The target is a heavy-metal-associated domain-containing protein from a Myxococcales bacterium.

Target sequence: MPTIVLNIEGMTCGGCVKAVQNVLGRLEGAEVVEVSVGRAVLRFGSAWGGDSSPAVAAIAKAGFTARVAEPAGDATR

Starting minibinder sequence: SRRRRRNRRRLRRLRRRVERVAPEYVDFFNIILRLHNRAEGGDEELEDIVEENLRILEEELDEAERRQQNQ

The predicted pose of the binder on its target:
């Protein structure tokens, strides 16, 4: 299953982490792998096809700003 | 509405409490306040999120105060 990493602006404390966990937990067909200050990791079922738009929208509704994390660059080849 | 006015009063009390007890939650408080203001006009889902986040903030503050009194 594809894994998506989101960078999240506006998170500063444990309360923010819980708030993000809650809105992401409402998403159908996604597994919340990890949420920490500034970051969330999700695993999507095949029905989503790697589309992060619902997660970004959910985080925006909670009052934060999410962007799909840019790749760190290609791994050493 | 009564729900919105109640939540506004909760926010006013919590602002003072956050500033005195756990200022590291000030940014989270401000996010909740912004959501409360955006829910004006009857966005029920946003109001649900506001109330959920208010409960989270109150629990965090209660825990912080309990730790201080135990030490």
């Amino acid at each position: 299953m594809p894994t998506i990493v989101l960078n999240i602006e506006g998170m500063t404390c444990g309360g923010c982490v819980k708030a993000v966990q809650n809105v992401l937990g409402r998403l159908e067909g996604a597994e919340v792998v990890e949420v920490s200050v500034g970051r969330a990791v999700l695993r999507f079922g095949s029905a989503w096809g790697g589309d992060s738009s619902p997660a970004v929208a959910a985080i925006a509704k909670a009052g934060f700003t999410a962007r799909v994390a840019e790749p760190a660059g290609d791994a050493t080849r | 509405s009564r729900r919105r006015r109640r939540n506004r009063r909760r926010l006013r009390r919590l602002r003072r409490r956050v500033e005195r007890v756990a200022p590291e939650y000030v940014d989270f408080f401000n996010i909740i306040l912004r959501l409360h203001n955006r829910a004006e006009g009857g966005d029920e889902e946003l109001e649900d999120i506001v109330e959920e986040n208010l409960r989270i903030l109150e629990e965090e503050l209660d825990e912080a105060e309990r730790r201080q009194q135990n030490q």

Every structure and outcome here is computed, with each effect judged from a structure prediction model's score for the interface and nothing measured in a lab.

What does R17->M + V26->F do to the starting binder? Neither R17, in helix 1, nor V26, in helix 2, keeps in contact with the target.

The pair is predicted to be tolerated, ranking about level with the start, which remains the parent sequence. The new side chains also stay off the target, which probably explains the lack of effect, although binder L35 loses its contact with target G63.

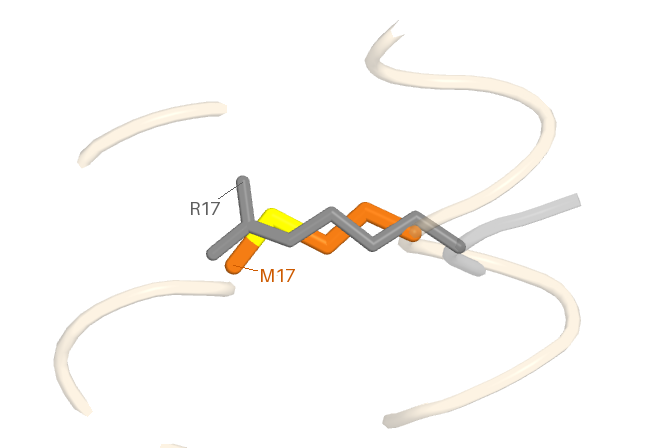
R17->M, with no target residue near enough to draw; close-ups show the old side chain in gray, the new one in orange and target residues in blue. Here and below, any dashes link polar atoms that lie close in one sampled model; the text follows the consensus of the predictions, so the two can differ.

How does F28->L + L35->F fare? Both sit in binder helix 2, where F28 lies against target C13, G15, C16 and A19, and L35 against target A62 and G63.

It ranks far worse, and no reliable binding pose emerges. Small target residues leave a shallow surface that should suit a flat ring better than a branched leucine. Crowding by F35 could also contribute.

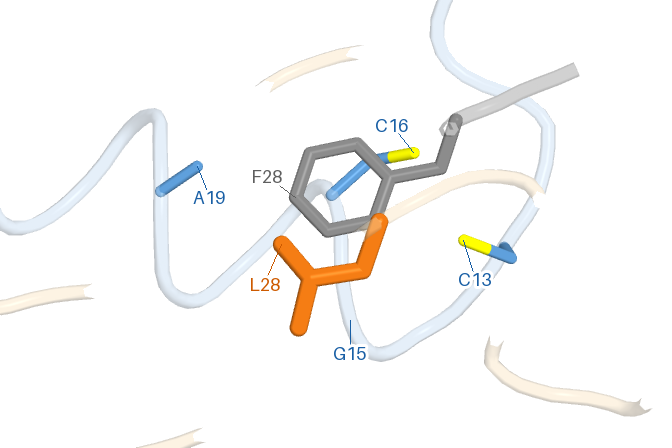
F28->L beside target C13, G15, C16 and A19.

Can serine stand in for isoleucine, as in I31->S? This helix 2 residue rests on target G63 and F64.

Predicted affinity decreases sharply, and the model cannot place the binder with confidence. Serine is short and polar, so it probably fails to supply the hydrophobic cover that isoleucine gives F64.

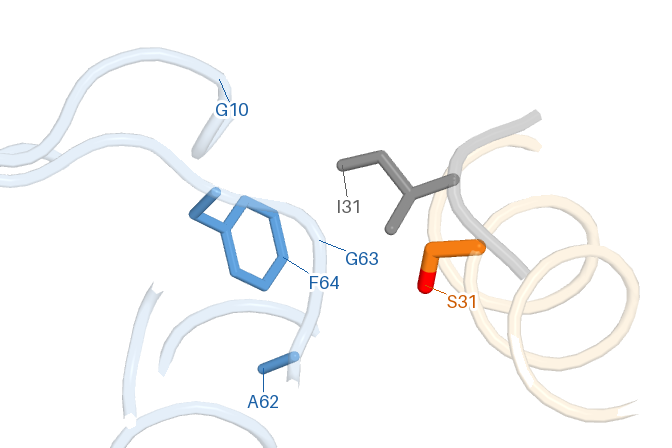
I31->S with target G10, A62, G63 and F64.

What follows from R13->V + E60->D? Binder R13, in helix 1, has no lasting target contact, while E60, in helix 3, forms a salt bridge with target K18.

This design ranks better and becomes the parent sequence. D60 keeps the bridge, V13 stays off the target, and binder L35 loses contact with target G63. A shorter acid might hold the lysine with less flexibility, but the contacts do not explain the gain or show which mutation supplies it.

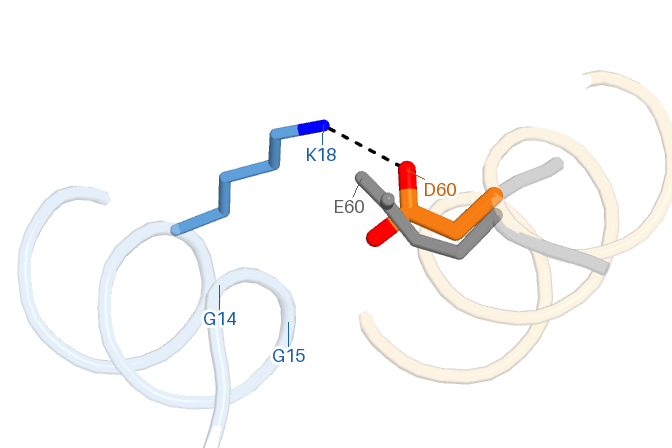
E60->D near target G14, G15 and K18.

What happens with D27->L + I31->D in helix 2? In the parent sequence, D27 leans on target T12 and I31 on target F64.

The combination is predicted to be severely damaging. L27 still meets T12, but D31 only grazes target G10 and F64. Given the serine result, the likelier culprit is position 31, where a charged group replaces a hydrophobic contact, though L27 may share the blame.

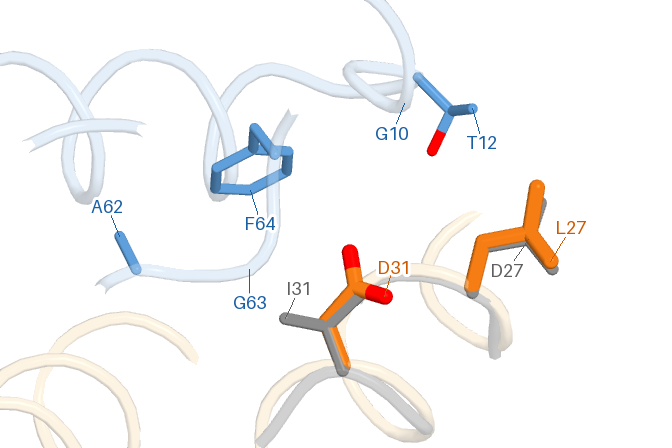
I31->D + D27->L with target G10, T12, A62, G63 and F64.

How does Y25->W + F28->L + E52->D compare with the parent sequence? Binder Y25, in helix 2, touches target C13, F28 covers target C13, G15, C16 and A19, and E52, in helix 3, pairs with target R26.

It is far inferior by the score. W25 moves to G15 and L28 reaches only G15 and C16, so both leave C13. D52 keeps the R26 bridge and adds packing and a hydrogen bond with target N22, while binder D27 and I31 also gain contacts. These additions apparently cannot offset poorer coverage of the cysteine patch.

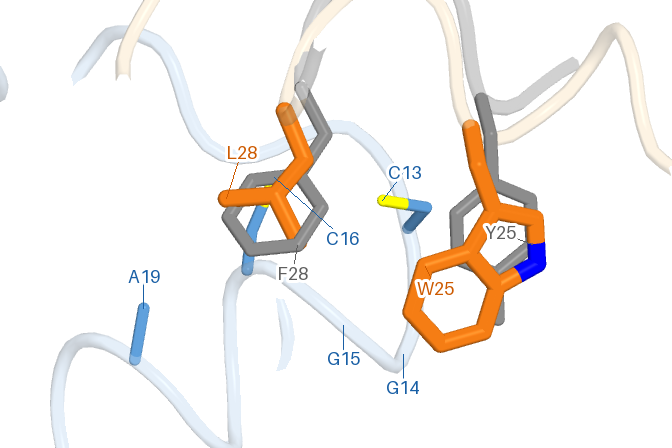
F28->L + Y25->W against target C13, G14, G15, C16 and A19.

Does shortening an acid with E45->D matter? Binder E45, in helix 3, lies along target K61 and forms a salt bridge with it.

The ranking hardly moves, and the parent sequence stays. D45 merely brushes target R26 and K61, while binder Y25 picks up target G15. This bridge seems dispensable, perhaps because binder D43 also pairs with K61.

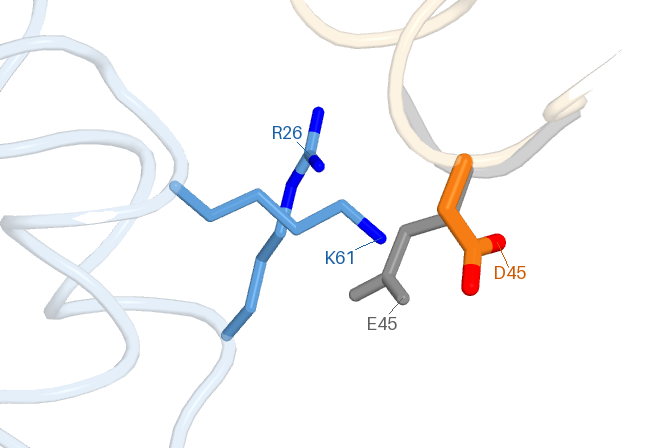
E45->D near target R26 and K61.

What is the effect of F28->W + L35->E? Binder F28 spans the target patch from C13 to A19, and L35 touches target A62.

Together they are predicted to impair binding greatly, leaving no dependable pose. Tryptophan may be too bulky for the patch, and glutamate puts a charge against a nonpolar alanine. Either could account for the result.

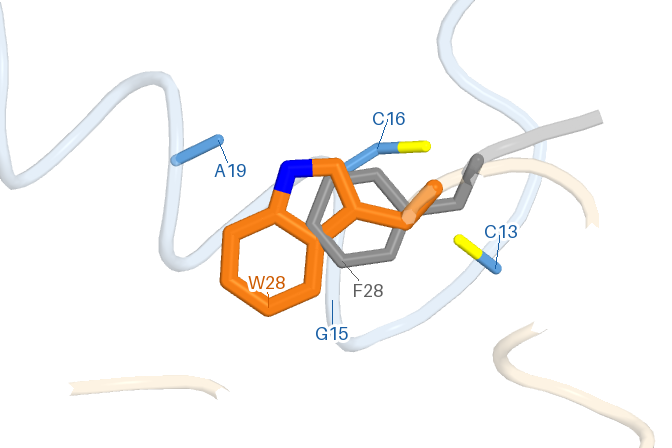
F28->W beside target C13, G15, C16 and A19.

And what of F28->E alone? It replaces the binder ring that lies over target C13, G15, C16 and A19.

The design ranks far worse, with no trustworthy docked arrangement. This isolates position 28 as important. The patch offers a carboxylate no positive partner, so burying one there is probably costly.

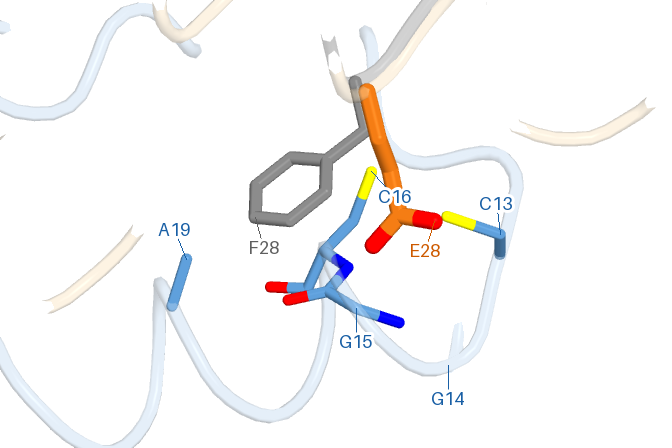
F28->E, laid onto the earlier design's pose, with target C13, G14, G15, C16 and A19.

What does one added hydroxyl do in F28->Y? Binder F28 meets both target cysteines, C13 and C16, as well as G15 and A19.

Predicted affinity decreases steeply. Y28 retains G15 and A19 but loses both cysteines. Elsewhere, binder Y25 leaves C13, I56 leaves G15, and R34 loses its hydrogen bond to the backbone of target G63. The fit seems too close for a polar tip, so being aromatic is not enough.

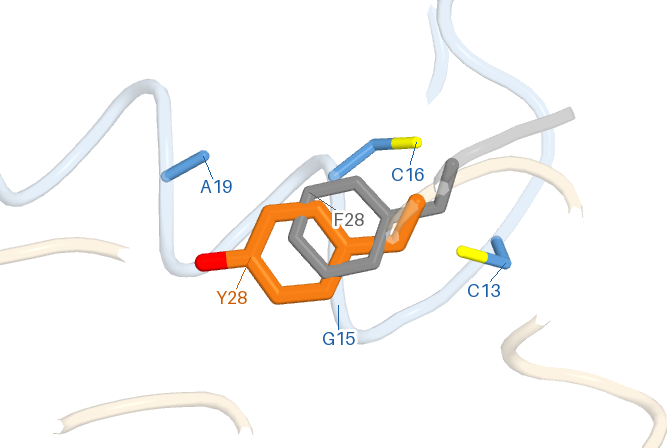
F28->Y with target C13, G15, C16 and A19.

Where does I31->A + E52->Q + D60->Y rank? Binder I31 contacts target F64, while E52 and D60 form salt bridges with target R26 and K18, respectively.

It ranks far worse than the parent sequence, and its pose is uncertain. The mutations shrink a hydrophobic side chain and remove two charges at once. The loss fits the other substitutions at position 31, but cannot be divided among the three.

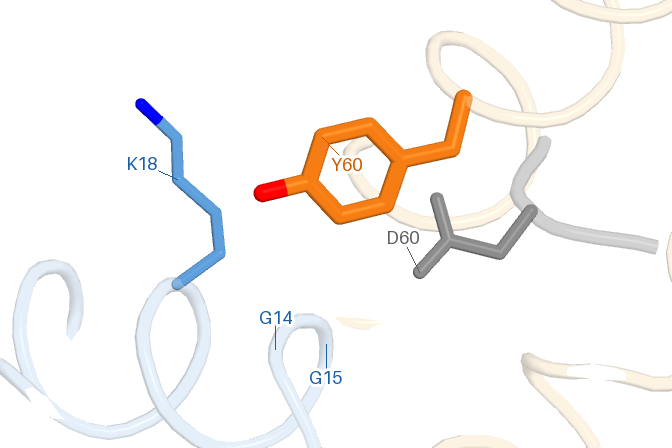
D60->Y near target G14, G15 and K18.

How does the binder respond to Y25->H + R38->E in helix 2? Y25 rests on target C13, and R38 makes only glancing contact with target A60 and K61.

The pair is predicted to be strongly damaging. H25 still touches C13, and E38 makes no persistent contact, even with a lysine nearby. A smaller, more polar ring may cover the cysteine less well, but the contacts leave so large a drop unexplained.

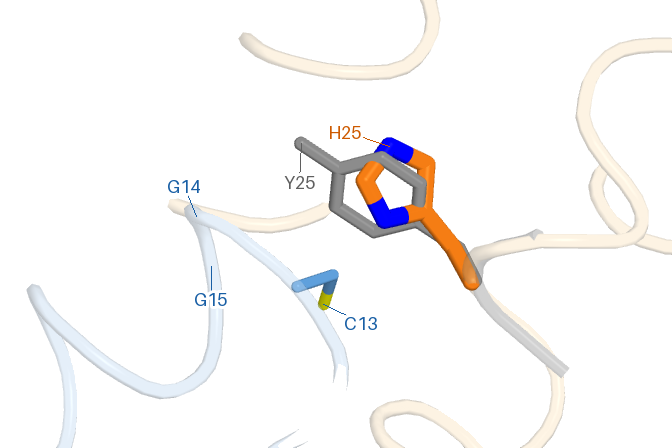
Y25->H with target C13, G14 and G15.

Does the charge reversal R55->D change anything? Binder R55 is in helix 3 and has no regular partner on the target.

It is predicted to be tolerated, with no clear gain, so it is not kept. D55 also stays clear of the target. Binder R34 loses its hydrogen bond to the target G63 backbone, suggesting that this bond is not essential.

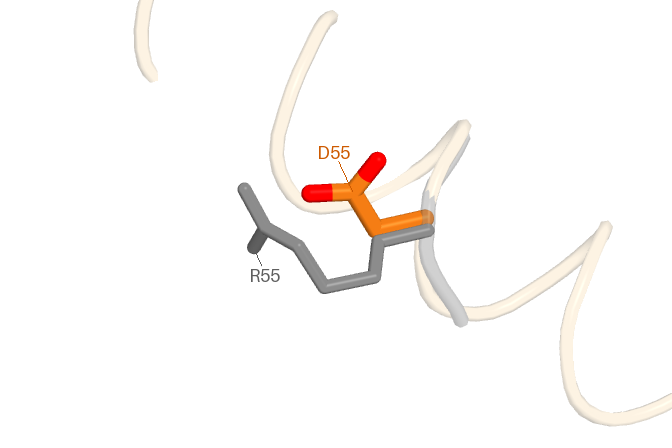
R55->D, with no target residue within drawing range.

What comes of E24->G + L33->V + E47->A? In binder helix 2, E24 just skims target C13. L33, in the same helix, and E47, in helix 3, have no sustained target contact.

The design is superior by the score, and all three mutations enter the parent sequence. G24 lightly touches target T12 and C13, V33 and A47 remain off the interface, and binder Y25 gains target G15. Removing the side chain at 24 might let its neighbor settle closer, but no mutation is tested alone.

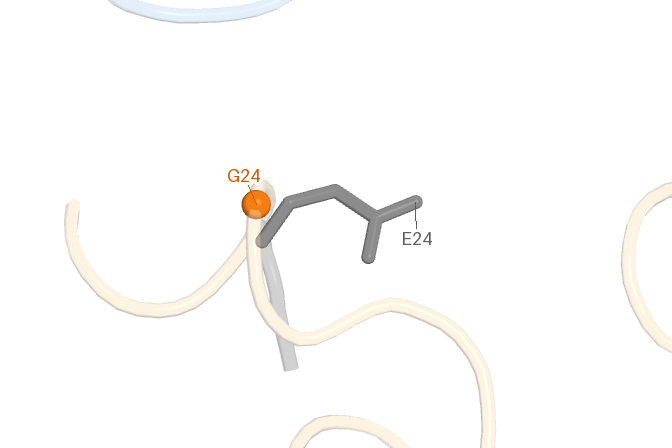
E24->G, with no target residue close enough to be shown.

How does E45->T + D60->E perform in helix 3? Binder E45 packs and pairs with target K61, and D60 pairs with target K18.

Predicted affinity decreases, so the parent sequence stands. T45 hardly reaches target R26 or K61, while E60 keeps the K18 bridge. Since D45 gave up the K61 bridge without penalty, that loss alone is a weak explanation. Losing the charge at 45, threonine's poor helix propensity or the return to E60 could each contribute.

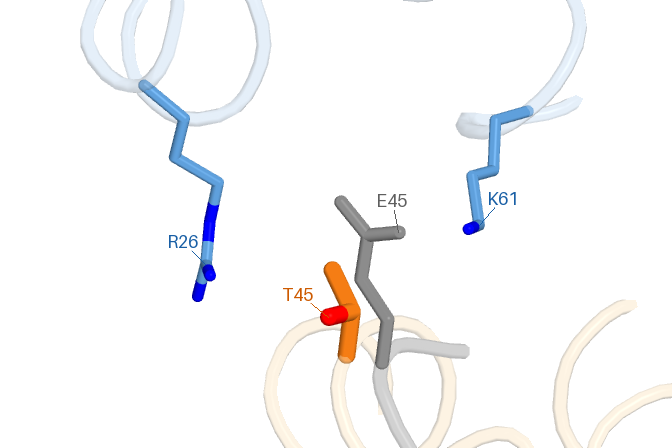
E45->T near target R26 and K61.

What does E40->A do? Binder E40, in helix 2, makes no consistent contact with the target.

This mutation is predicted to improve binding and joins the parent sequence. A40 does not engage the target either, so contacts give no explanation. Alanine may stabilize the helix or ease repulsion among nearby binder acids.

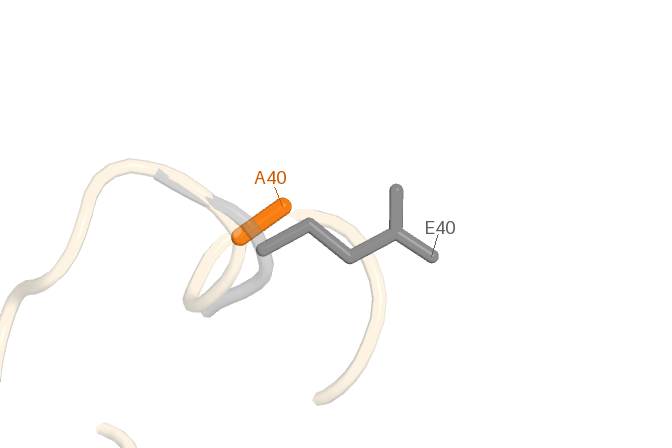
E40->A, with no target residue near enough to appear.

What is the result of R4->L + R10->E + L46->A? The two arginines in binder helix 1 are off the interface, whereas L46, in helix 3, lies against target K61.

The design ranks worse and is set aside. None of the new residues holds a target contact, and binder D43 loses its salt bridge to K61, although I49 gains target A62. Leucine probably helps position the lysine by supporting its hydrocarbon stem, but the helix 1 mutations may also matter.

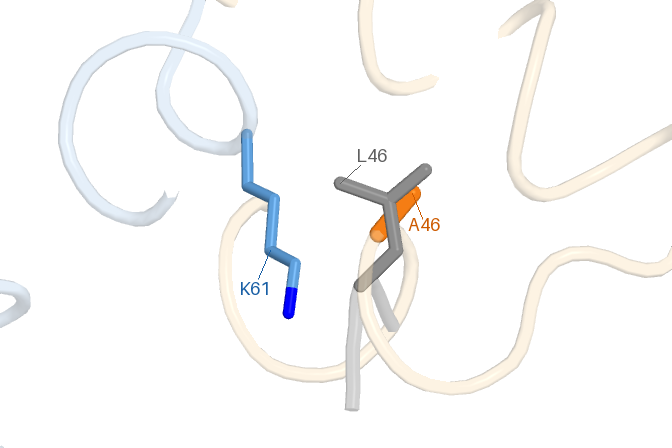
L46->A beside target K61.

What does proline do to helix 2 in D27->P? Binder D27 sits against target T12.

The design ranks about the same, leaving the parent sequence unchanged. P27 preserves the T12 contact, so this spot appears not to need a charge. Proline is probably accommodated because it falls near the start of the helix.

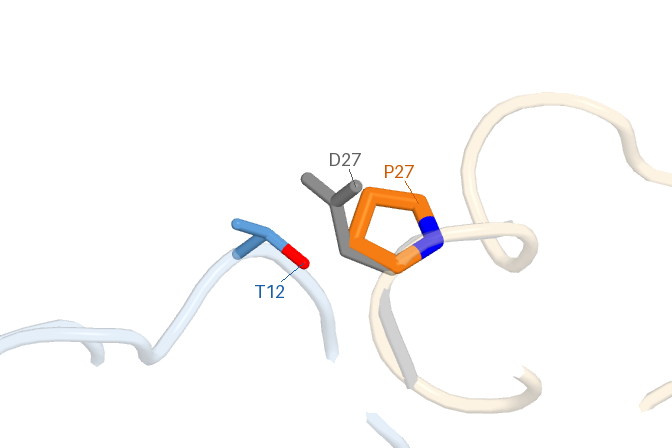
D27->P next to target T12.

The best design overall carries R13->V + E24->G + L33->V + E40->A + E47->A + E60->D. It ranks far better than the start and has a confidently predicted interface.

Final sequence: SRRRRRNRRRLRVLRRRVERVAPGYVDFFNIIVRLHNRAAGGDEELADIVEENLRILEEDLDEAERRQQNQ

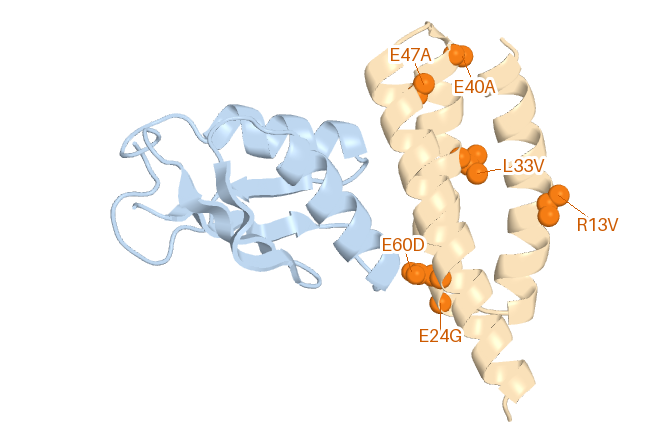
The final complex, with the target in pale blue, the binder in pale orange and side chains that differ from the start as orange spheres.

Against this target, the predictions favor a close-fitting hydrophobic center. Binder position 28 calls for phenylalanine over target C13, G15, C16 and A19, and position 31 for a hydrophobe such as isoleucine against target F64. Binder Y25 on target C13 and G15 and L35 on target A62 are worth keeping, though they were changed only alongside other residues. Binder I49 adds nonpolar contact with target V23 and K61, as I56 does with G15, K18 and A19, but neither was varied.

Around that center, the predictions favor acids facing the target's lysines: binder D60 at K18, and D43 and E45 at K61, with L46 supporting the latter lysine. Position 45 also accepts aspartate, position 27 accepts aspartate or proline against target T12, and binder E52 hydrogen-bonds to target N22. The predicted gains come with smaller side chains at the rim or away from the interface. The changes to avoid are replacing F28, even with tyrosine, putting a small or polar residue at 31, and stripping several supports from target K61 at once.